# A nanobody against ribosomal protein uL24, mutation by mutation

The starting design was a nanobody (VHH) modelled against uL24, a protein of the bacterial large ribosomal subunit.

Target sequence: MHIKRNDQVVVISGDDKGKRGRVLKVFPARQRVIVEGVNFIKRHTRPSQKNQQGGIIEKEAPIHVSNVMLISPGHDAPTRVSTKVLEGDDKQSRRRVRYSKKFDEIIPSGE

Starting nanobody: EVQLVESGGGLVQAGGSLRLSCVASGITIGDSELAWYRQPPGNERDWVATIFRGLTWYADSVKGRFTVSRDNAKNTLYLQMNSLEPEDTATYYCWDDDRDIWGQGTLVTVSS

The predicted pose of the binder on its target:
Amino acid sequence: MHIKRNDQVVVISGDDKGKRGRVLKVFPARQRVIVEGVNFIKRHTRPSQKNQQGGIIEKEAPIHVSNVMLISPGHDAPTRVSTKVLEGDDKQSRRRVRYSKKFDEIIPSGE
Amino acid sequence: EVQLVESGGGLVQAGGSLRLSCVASGITIGDSELAWYRQPPGNERDWVATIFRGLTWYADSVKGRFTVSRDNAKNTLYLQMNSLEPEDTATYYCWDDDRDIWGQGTLVTVSS
Repeated sequence: MHIKRNDQVVVISGDDKGKRGRVLKVFPARQRVIVEGVNFIKRHTRPSQKNQQGGIIEKEAPIHVSNVMLISPGHDAPTRVSTKVLEGDDKQSRRRVRYSKKFDEIIPSGE
Repeated sequence: EVQLVESGGGLVQAGGSLRLSCVASGITIGDSELAWYRQPPGNERDWVATIFRGLTWYADSVKGRFTVSRDNAKNTLYLQMNSLEPEDTATYYCWDDDRDIWGQGTLVTVSS
């Protein structure tokens, strides 16, 4: 999964198509992400000491990564990404980065 | 044979308008992610605009002046260029990202 927390993404299908937001959480095993401002669902809250009345709140729910594309920070536009291995003269300098073929750029870590 | 062919380039005065076309043959462009790029004389090829599934994106230098669109019935991608500036002088290319296919380019020259 090439989407990481703090990436900017755009929704490319479904009811939220065209919306963009920051990735708040990733679920690699299920290929899902939570995107700020996207895929709100209603949740019932039970009465508690903090909120004695309870009620219904809205919160972002996970969406499948196939419904989003990463937004290139350098171009502010969507791109597909692949893994590229950066090599030095020595294998200890090898590292794996996310690469946009479309823009010929390395996508920085979203941390 | 699959080809993308750009047309509509030419000489235009600053402040003018021009519409570029990119006609696909041998394929149906459908819902493909399509883009326009440009290469100014002596410089690298720069991204201009993208259209994908009815969504559009533009480079900052062309926002508000350029509009990308497609006509699937004519299998054609368009770039409407308004308020042209001399800095827009370049060879313009269309690109089908899904198939990694480029057109041969059409030259746009904007005179002051």

Residues are numbered sequentially along each chain, not by an antibody scheme. All structures and changes in binding were computed, and none was measured at the bench.

The nanobody's CDR2 covered a largely nonpolar patch. Phe52 lay against target Ile12 and Met69, Leu55 against target Lys17 and Gly18, and Trp57 against target Val10, Ala77 and Pro78. Framework Trp47 rested on target His75, Ala77 and Phe103.

Other side chains met a basic cluster on the target, made of Arg80, Lys101 and Lys102. The nanobody's Glu33, Asp97, Asp98 and Asp100 formed salt bridges there, Tyr37 and Thr50 made hydrogen bonds, and Trp95 added packing. Each mutant was built from the best design so far, called the baseline, and compared with it.

## 1. Alanine in place of Leu55

Alanine in place of Leu55 in CDR2 was predicted to diminish binding sharply. The leucine had covered target Lys17 and Gly18, and the mutant could not be placed on the target with confidence. Glycine leaves its backbone exposed for a partner to cover, and alanine was probably too short to do so.

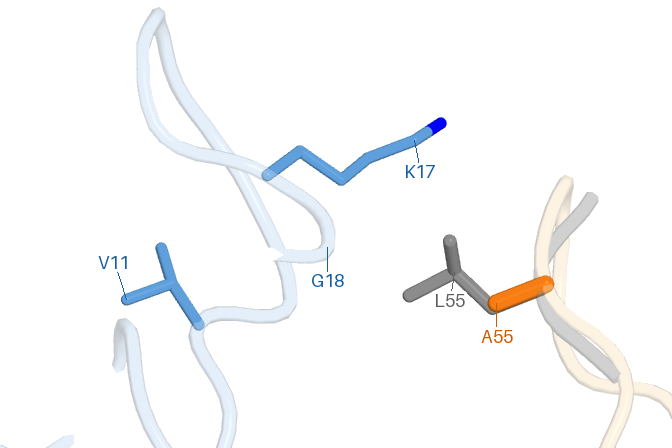
Alanine (orange) in place of Leu55 (gray), with the mutant laid onto the baseline's pose and target Val11, Lys17 and Gly18 in blue. Each close-up shows one of several predicted models, with close polar atoms joined by dashes; a bond that most other predictions lack is treated as absent in the text.

## 2. Phenylalanine in place of Trp57

With phenylalanine in place of Trp57 in CDR2, predicted affinity decreased. The indole had spanned target Val10, Ala77 and Pro78, whereas the mutant had no reliable pose. The smaller ring may have covered too little of that patch to anchor this version of the nanobody.

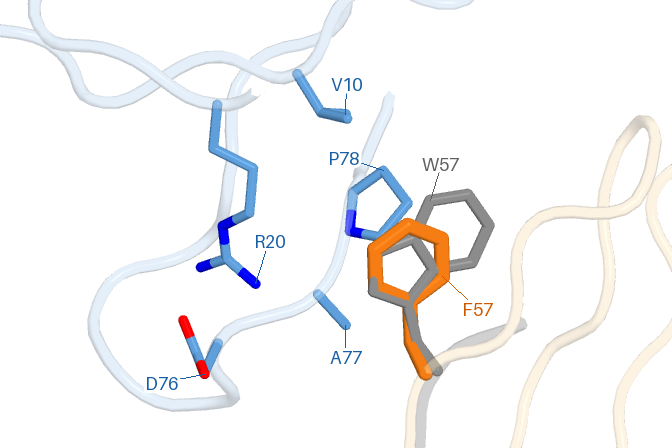
Phenylalanine in place of Trp57, near target Val10, Ala77 and Pro78.

## 3. Serine in place of Glu33

The modelled interface deteriorated severely with serine in place of Glu33 in CDR1. The glutamate had formed salt bridges with target Arg80 and Lys102, and without it the nanobody's position became uncertain. Serine, short and neutral, presumably could not offset those positive charges. The starting design remained the baseline.

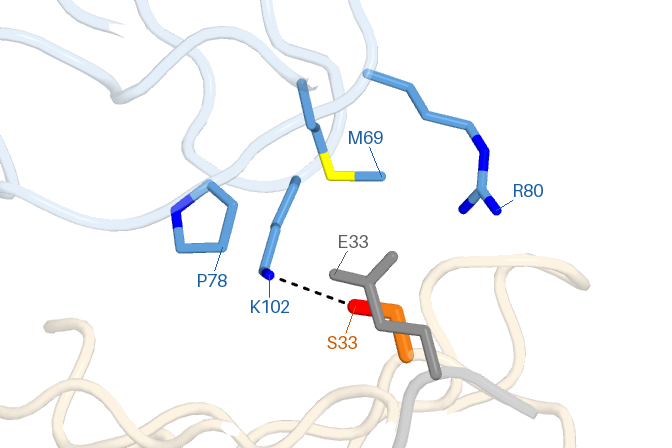
Serine in place of Glu33, near target Met69, Arg80 and Lys102.

## 4. Glycine in place of Asp98

Glycine in place of Asp98 in CDR3 was predicted to boost binding, and this mutant became the baseline. The aspartate's salt bridge with target Arg80 disappeared, and glycine made no lasting contact. Elsewhere, nanobody Arg53 gained a hydrogen bond to the backbone of target Ile12.

The local contacts did not explain the gain. Target Arg80 already had acidic partners in nanobody Glu33 and Asp97, so the mutation may have eased a crowding of negative charge or let the loop relax.

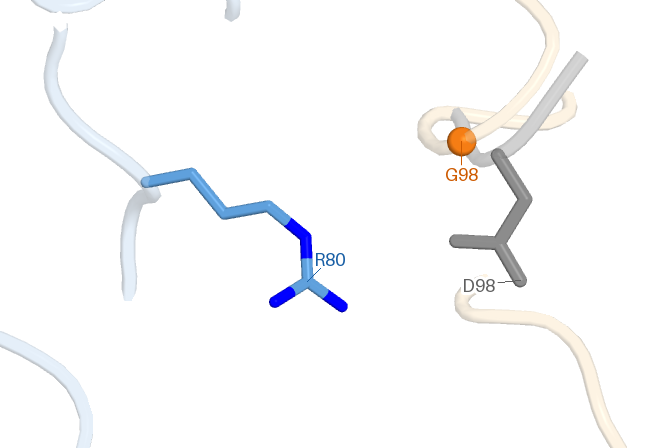
Glycine in place of Asp98, beside target Arg80.

## 5. Phenylalanine in place of Trp57, with Gly98

On the new baseline, phenylalanine in place of Trp57 decreased predicted affinity and was not kept. This time the mutant had a defined pose, with its ring touching target Val10, Ala77 and Pro78 just as tryptophan had. The same partners need not mean the same fit, and the smaller ring may have buried less surface.

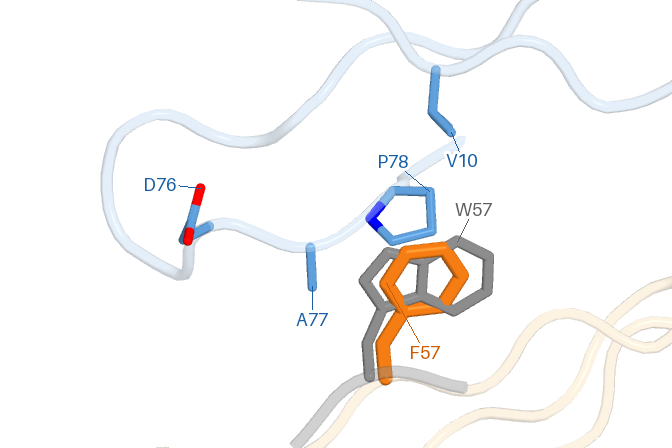
Phenylalanine in place of Trp57, with target Val10, Asp76, Ala77 and Pro78.

## 6. Serine in place of Glu33, with Gly98

Serine in place of Glu33 was predicted to diminish binding greatly in this background too. Once the carboxylate that paired with target Arg80 and Lys102 was gone, no convincing complex emerged. The nanobody's acids were evidently unequal: Asp98 had been dispensable, while Glu33 appeared to be an anchor.

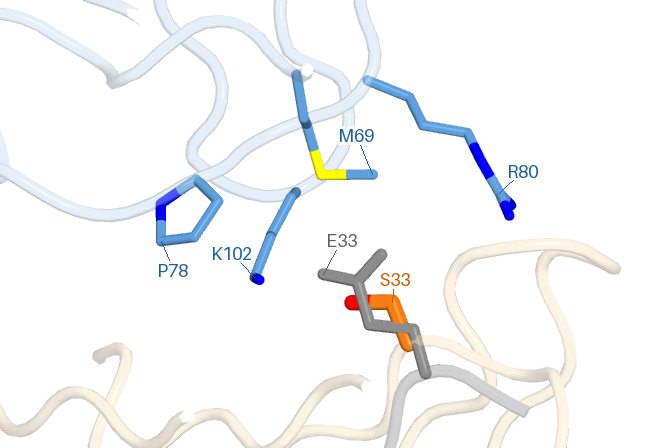
Serine in place of Glu33, with target Met69, Pro78, Arg80 and Lys102.

## 7. Arginine in place of Trp57

Predicted affinity decreased steeply with arginine in place of Trp57. The baseline had a broad ring resting on target Val10, Ala77 and Pro78, but the mutant found no dependable placement. Arginine is large as well, yet its flexible chain and charged tip were probably a poor match for these nonpolar residues.

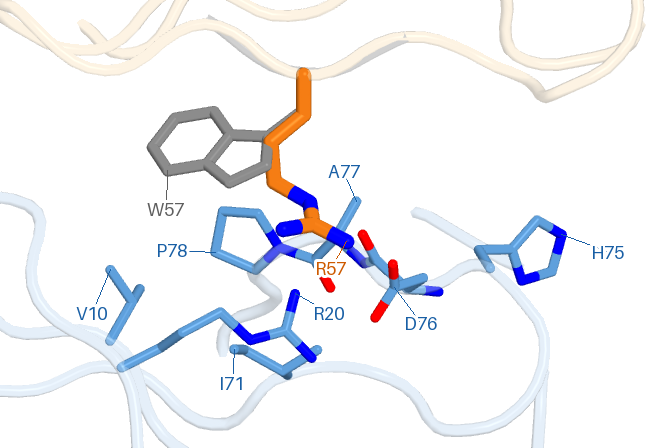
Arginine in place of Trp57, laid onto the baseline's pose near target Val10, Arg20, Ala77 and Pro78.

## 8. Glutamate in place of Asp97

The modelled interface improved with glutamate in place of Asp97 in CDR3, and the mutation joined Gly98 in the baseline. Aspartate had formed a salt bridge with target Arg80, whereas glutamate only grazed target Arg80 and Lys102, so direct contacts did not account for the result. The extra methylene may have placed the charge more comfortably between the basic side chains.

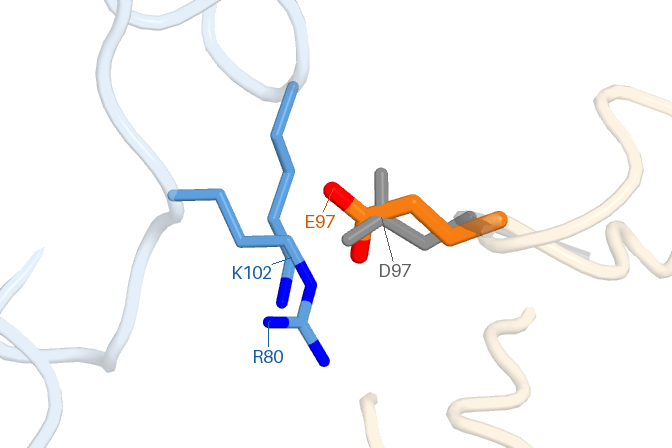
Glutamate in place of Asp97, near target Arg80 and Lys102.

## 9. Isoleucine in place of Glu33

Isoleucine in place of Glu33 brought a large decrease in predicted affinity. The salt bridges to target Arg80 and Lys102 were removed, and the pose could no longer be trusted. A bulky nonpolar residue had now fared as a small polar one had, suggesting that the position needed its negative charge.

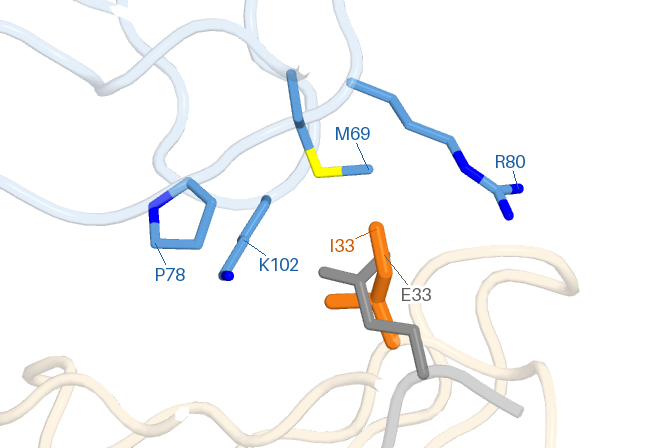
Isoleucine in place of Glu33, near target Met69, Arg80 and Lys102.

## 10. Methionine in place of Leu55

Methionine in place of Leu55 left predicted affinity essentially unchanged, so leucine stayed. Where leucine touched target Lys17 and Gly18, methionine lay against target Ile12 and Lys17. Together with the alanine mutant, this suggested that nonpolar bulk mattered here more than exact shape.

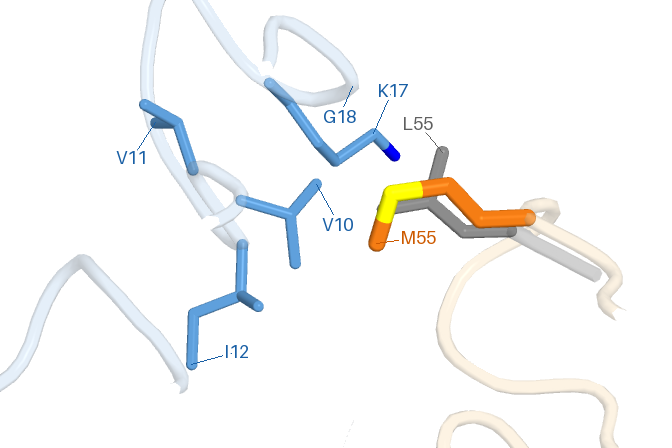
Methionine in place of Leu55, beside target Ile12, Lys17 and Gly18.

## 11. Glutamine in place of Glu97

Glutamine in place of Glu97 was predicted to diminish binding. The amide made a hydrogen bond to target Arg80, although glutamate had only brushed that residue and target Lys102. Because the side chains are nearly equal in size, the loss pointed to charge, which can attract without close contact.

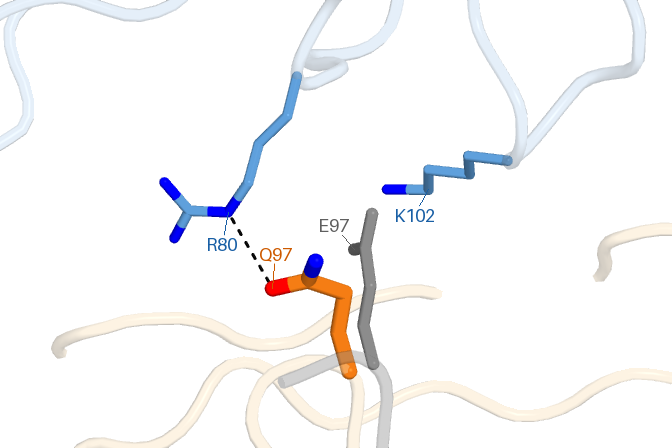
Glutamine in place of Glu97, near target Arg80 and Lys102.

## 12. Valine in place of Phe52

With valine in place of Phe52 in CDR2, predicted affinity increased greatly, and the mutation was carried forward with Glu97 and Gly98. Valine sat against target Ile12 and Met69, as phenylalanine had, but contacts shifted elsewhere. Nanobody Tyr37 gained packing against target Lys102, Trp95 reached target Lys101, and Glu97 formed a hydrogen bond to the backbone of target Arg80. Meanwhile, nanobody Glu33 lost its salt bridge with target Lys102, and Arg53 its hydrogen bond to the backbone of target Ile12.

One plausible reading is that the ring had propped the surfaces apart, and the compact valine let the nanobody settle against the basic cluster.

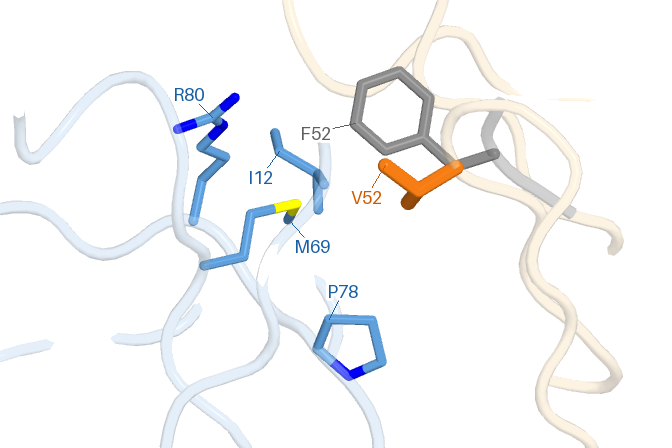
Valine in place of Phe52, with target Ile12, Met69, Pro78 and Arg80.

## 13. Phenylalanine in place of Trp57, with Val52

The modelled interface held about level with phenylalanine in place of Trp57, and the baseline kept tryptophan. Either ring contacted target Val10, Ala77 and Pro78. This mutation had been costly in earlier backgrounds, so a better fit elsewhere may have reduced the dependence on the larger ring.

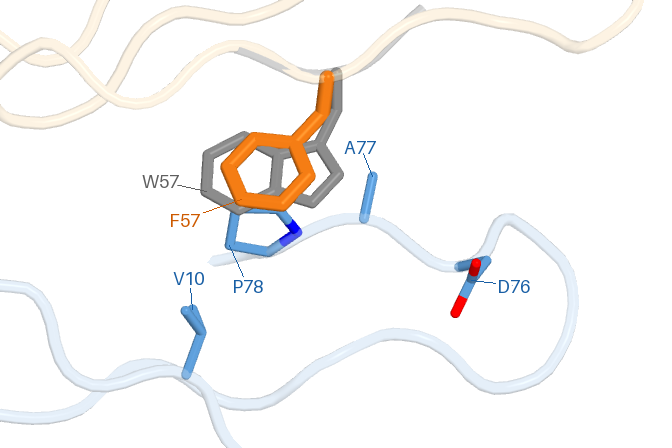
Phenylalanine in place of Trp57, beside target Val10, Ala77 and Pro78.

## 14. Lysine in place of Arg53

Lysine in place of Arg53 in CDR2 made little difference to predicted binding and was not adopted. Arginine's packing against target Ile12 was lost, while the backbone hydrogen bond with target Lys17 persisted. A main-chain bond can survive a change of side chain, which probably explained the tolerance.

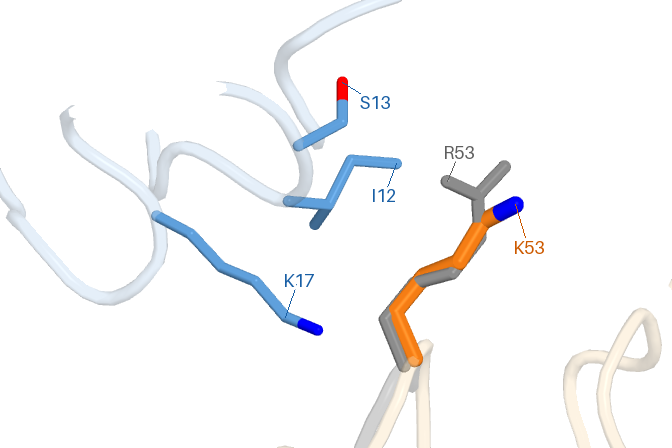
Lysine in place of Arg53, near target Ile12, Ser13 and Lys17.

## 15. Glutamine in place of Trp95

Predicted affinity decreased with glutamine in place of Trp95 in CDR3. The indole had lain against target Lys101 and Lys102, but glutamine held no stable contact. Nanobody Tyr37 lost its hydrogen bond and packing with target Lys102. Nanobody Glu97 gained packing against that lysine but lost its bond to the backbone of target Arg80. Tryptophan likely offered a platform for the lysines' hydrocarbon stems, steadying the neighbouring contacts too.

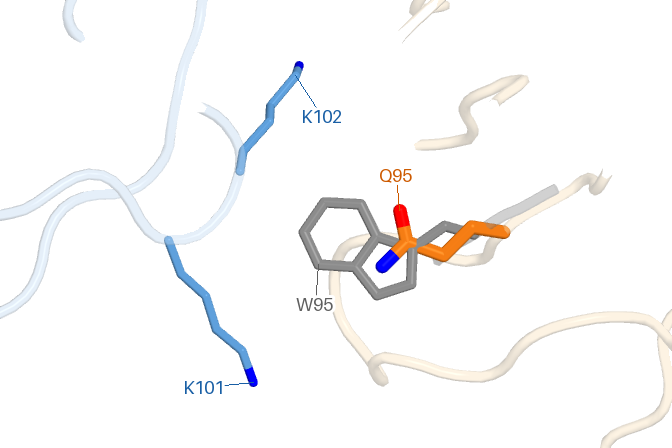
Glutamine in place of Trp95, beside target Lys101 and Lys102.

## 16. Arginine in place of Trp95

Arginine in place of Trp95 made the modelled interface deteriorate badly. Packing against the target lysines gave way to a positive charge close to target Lys101. Nanobody Tyr37 again lost its hold on target Lys102, and Val52 parted from target Met69. A restored salt bridge from Glu33 to target Lys102 and a new hydrogen bond from Arg53 to target Ser13 did not compensate. Repulsion probably explained why arginine cost more than glutamine.

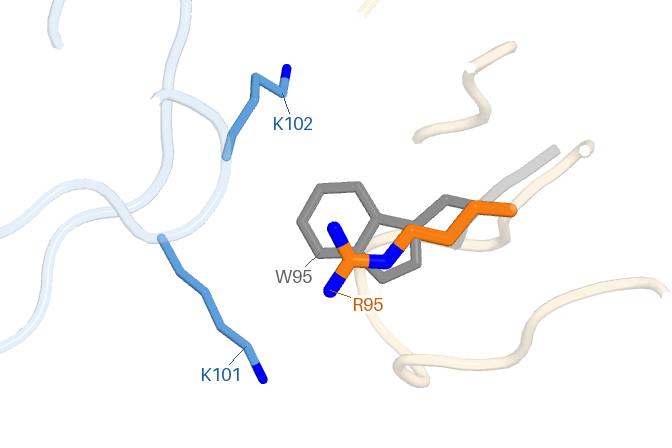
Arginine in place of Trp95, near target Lys101 and Lys102.

## 17. Glycine in place of Glu97

Glycine in place of Glu97 was predicted to diminish binding. In this baseline, glutamate leaned on target Arg80, hydrogen-bonded to its backbone and formed a salt bridge with target Lys102. Glycine kept none of this. Nanobody Glu33 regained its bridge to that lysine, but Trp95 lost contact with target Lys101. Unlike the acid removed from position 98, this one appeared to be doing useful work.

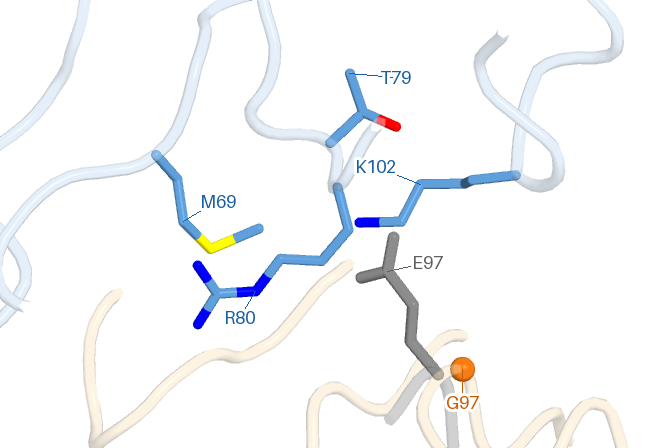
Glycine in place of Glu97, with target Met69, Thr79, Arg80 and Lys102.

## 18. Tryptophan in place of Val52

With tryptophan in place of Val52, predicted affinity decreased drastically. Valine had fitted against target Ile12 and Met69, whereas the mutant could not be positioned reliably. The indole was probably too bulky, consistent with the earlier preference for valine over phenylalanine.

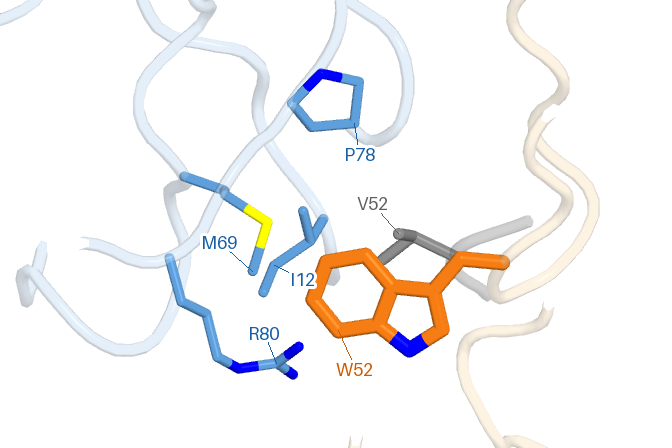
Tryptophan in place of Val52, near target Ile12, Met69, Pro78 and Arg80.

## The resulting design and what uL24 wants

The best design was mutant 12, with valine in place of Phe52, glutamate in place of Asp97 and glycine in place of Asp98. Its predicted affinity was far above that of the starting design, and its interface was modelled with confidence.

Final nanobody: EVQLVESGGGLVQAGGSLRLSCVASGITIGDSELAWYRQPPGNERDWVATIVRGLTWYADSVKGRFTVSRDNAKNTLYLQMNSLEPEDTATYYCWDEGRDIWGQGTLVTVSS

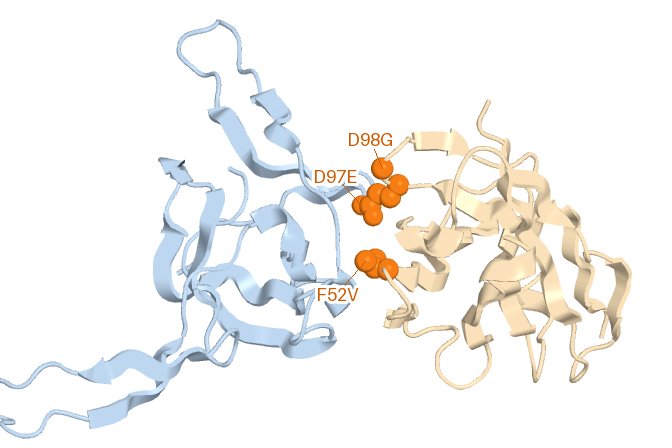
The whole final complex, with the target pale blue, the nanobody pale orange and the side chains that differ from the start as orange spheres.

Against the target's basic cluster, the predictions favored well-placed acids: glutamate at nanobody positions 33 and 97, but glycine over aspartate at 98. They also favored tryptophan at 95, lying against target Lys101 and Lys102. Nanobody Tyr37, Trp47, Thr50 and Asp100 contacted this region too, although no mutation tested them.

On the nonpolar patch, they favored a compact valine at nanobody position 52, leucine or methionine at 55, and an aromatic ring at 57, where tryptophan was the safer choice across backgrounds. Position 53 accepted arginine or lysine. The modelled choices to avoid were a neutral residue at 33 or 97, a large ring at 52, a very short side chain at 55, glutamine at 95, and arginine at 57 or 95.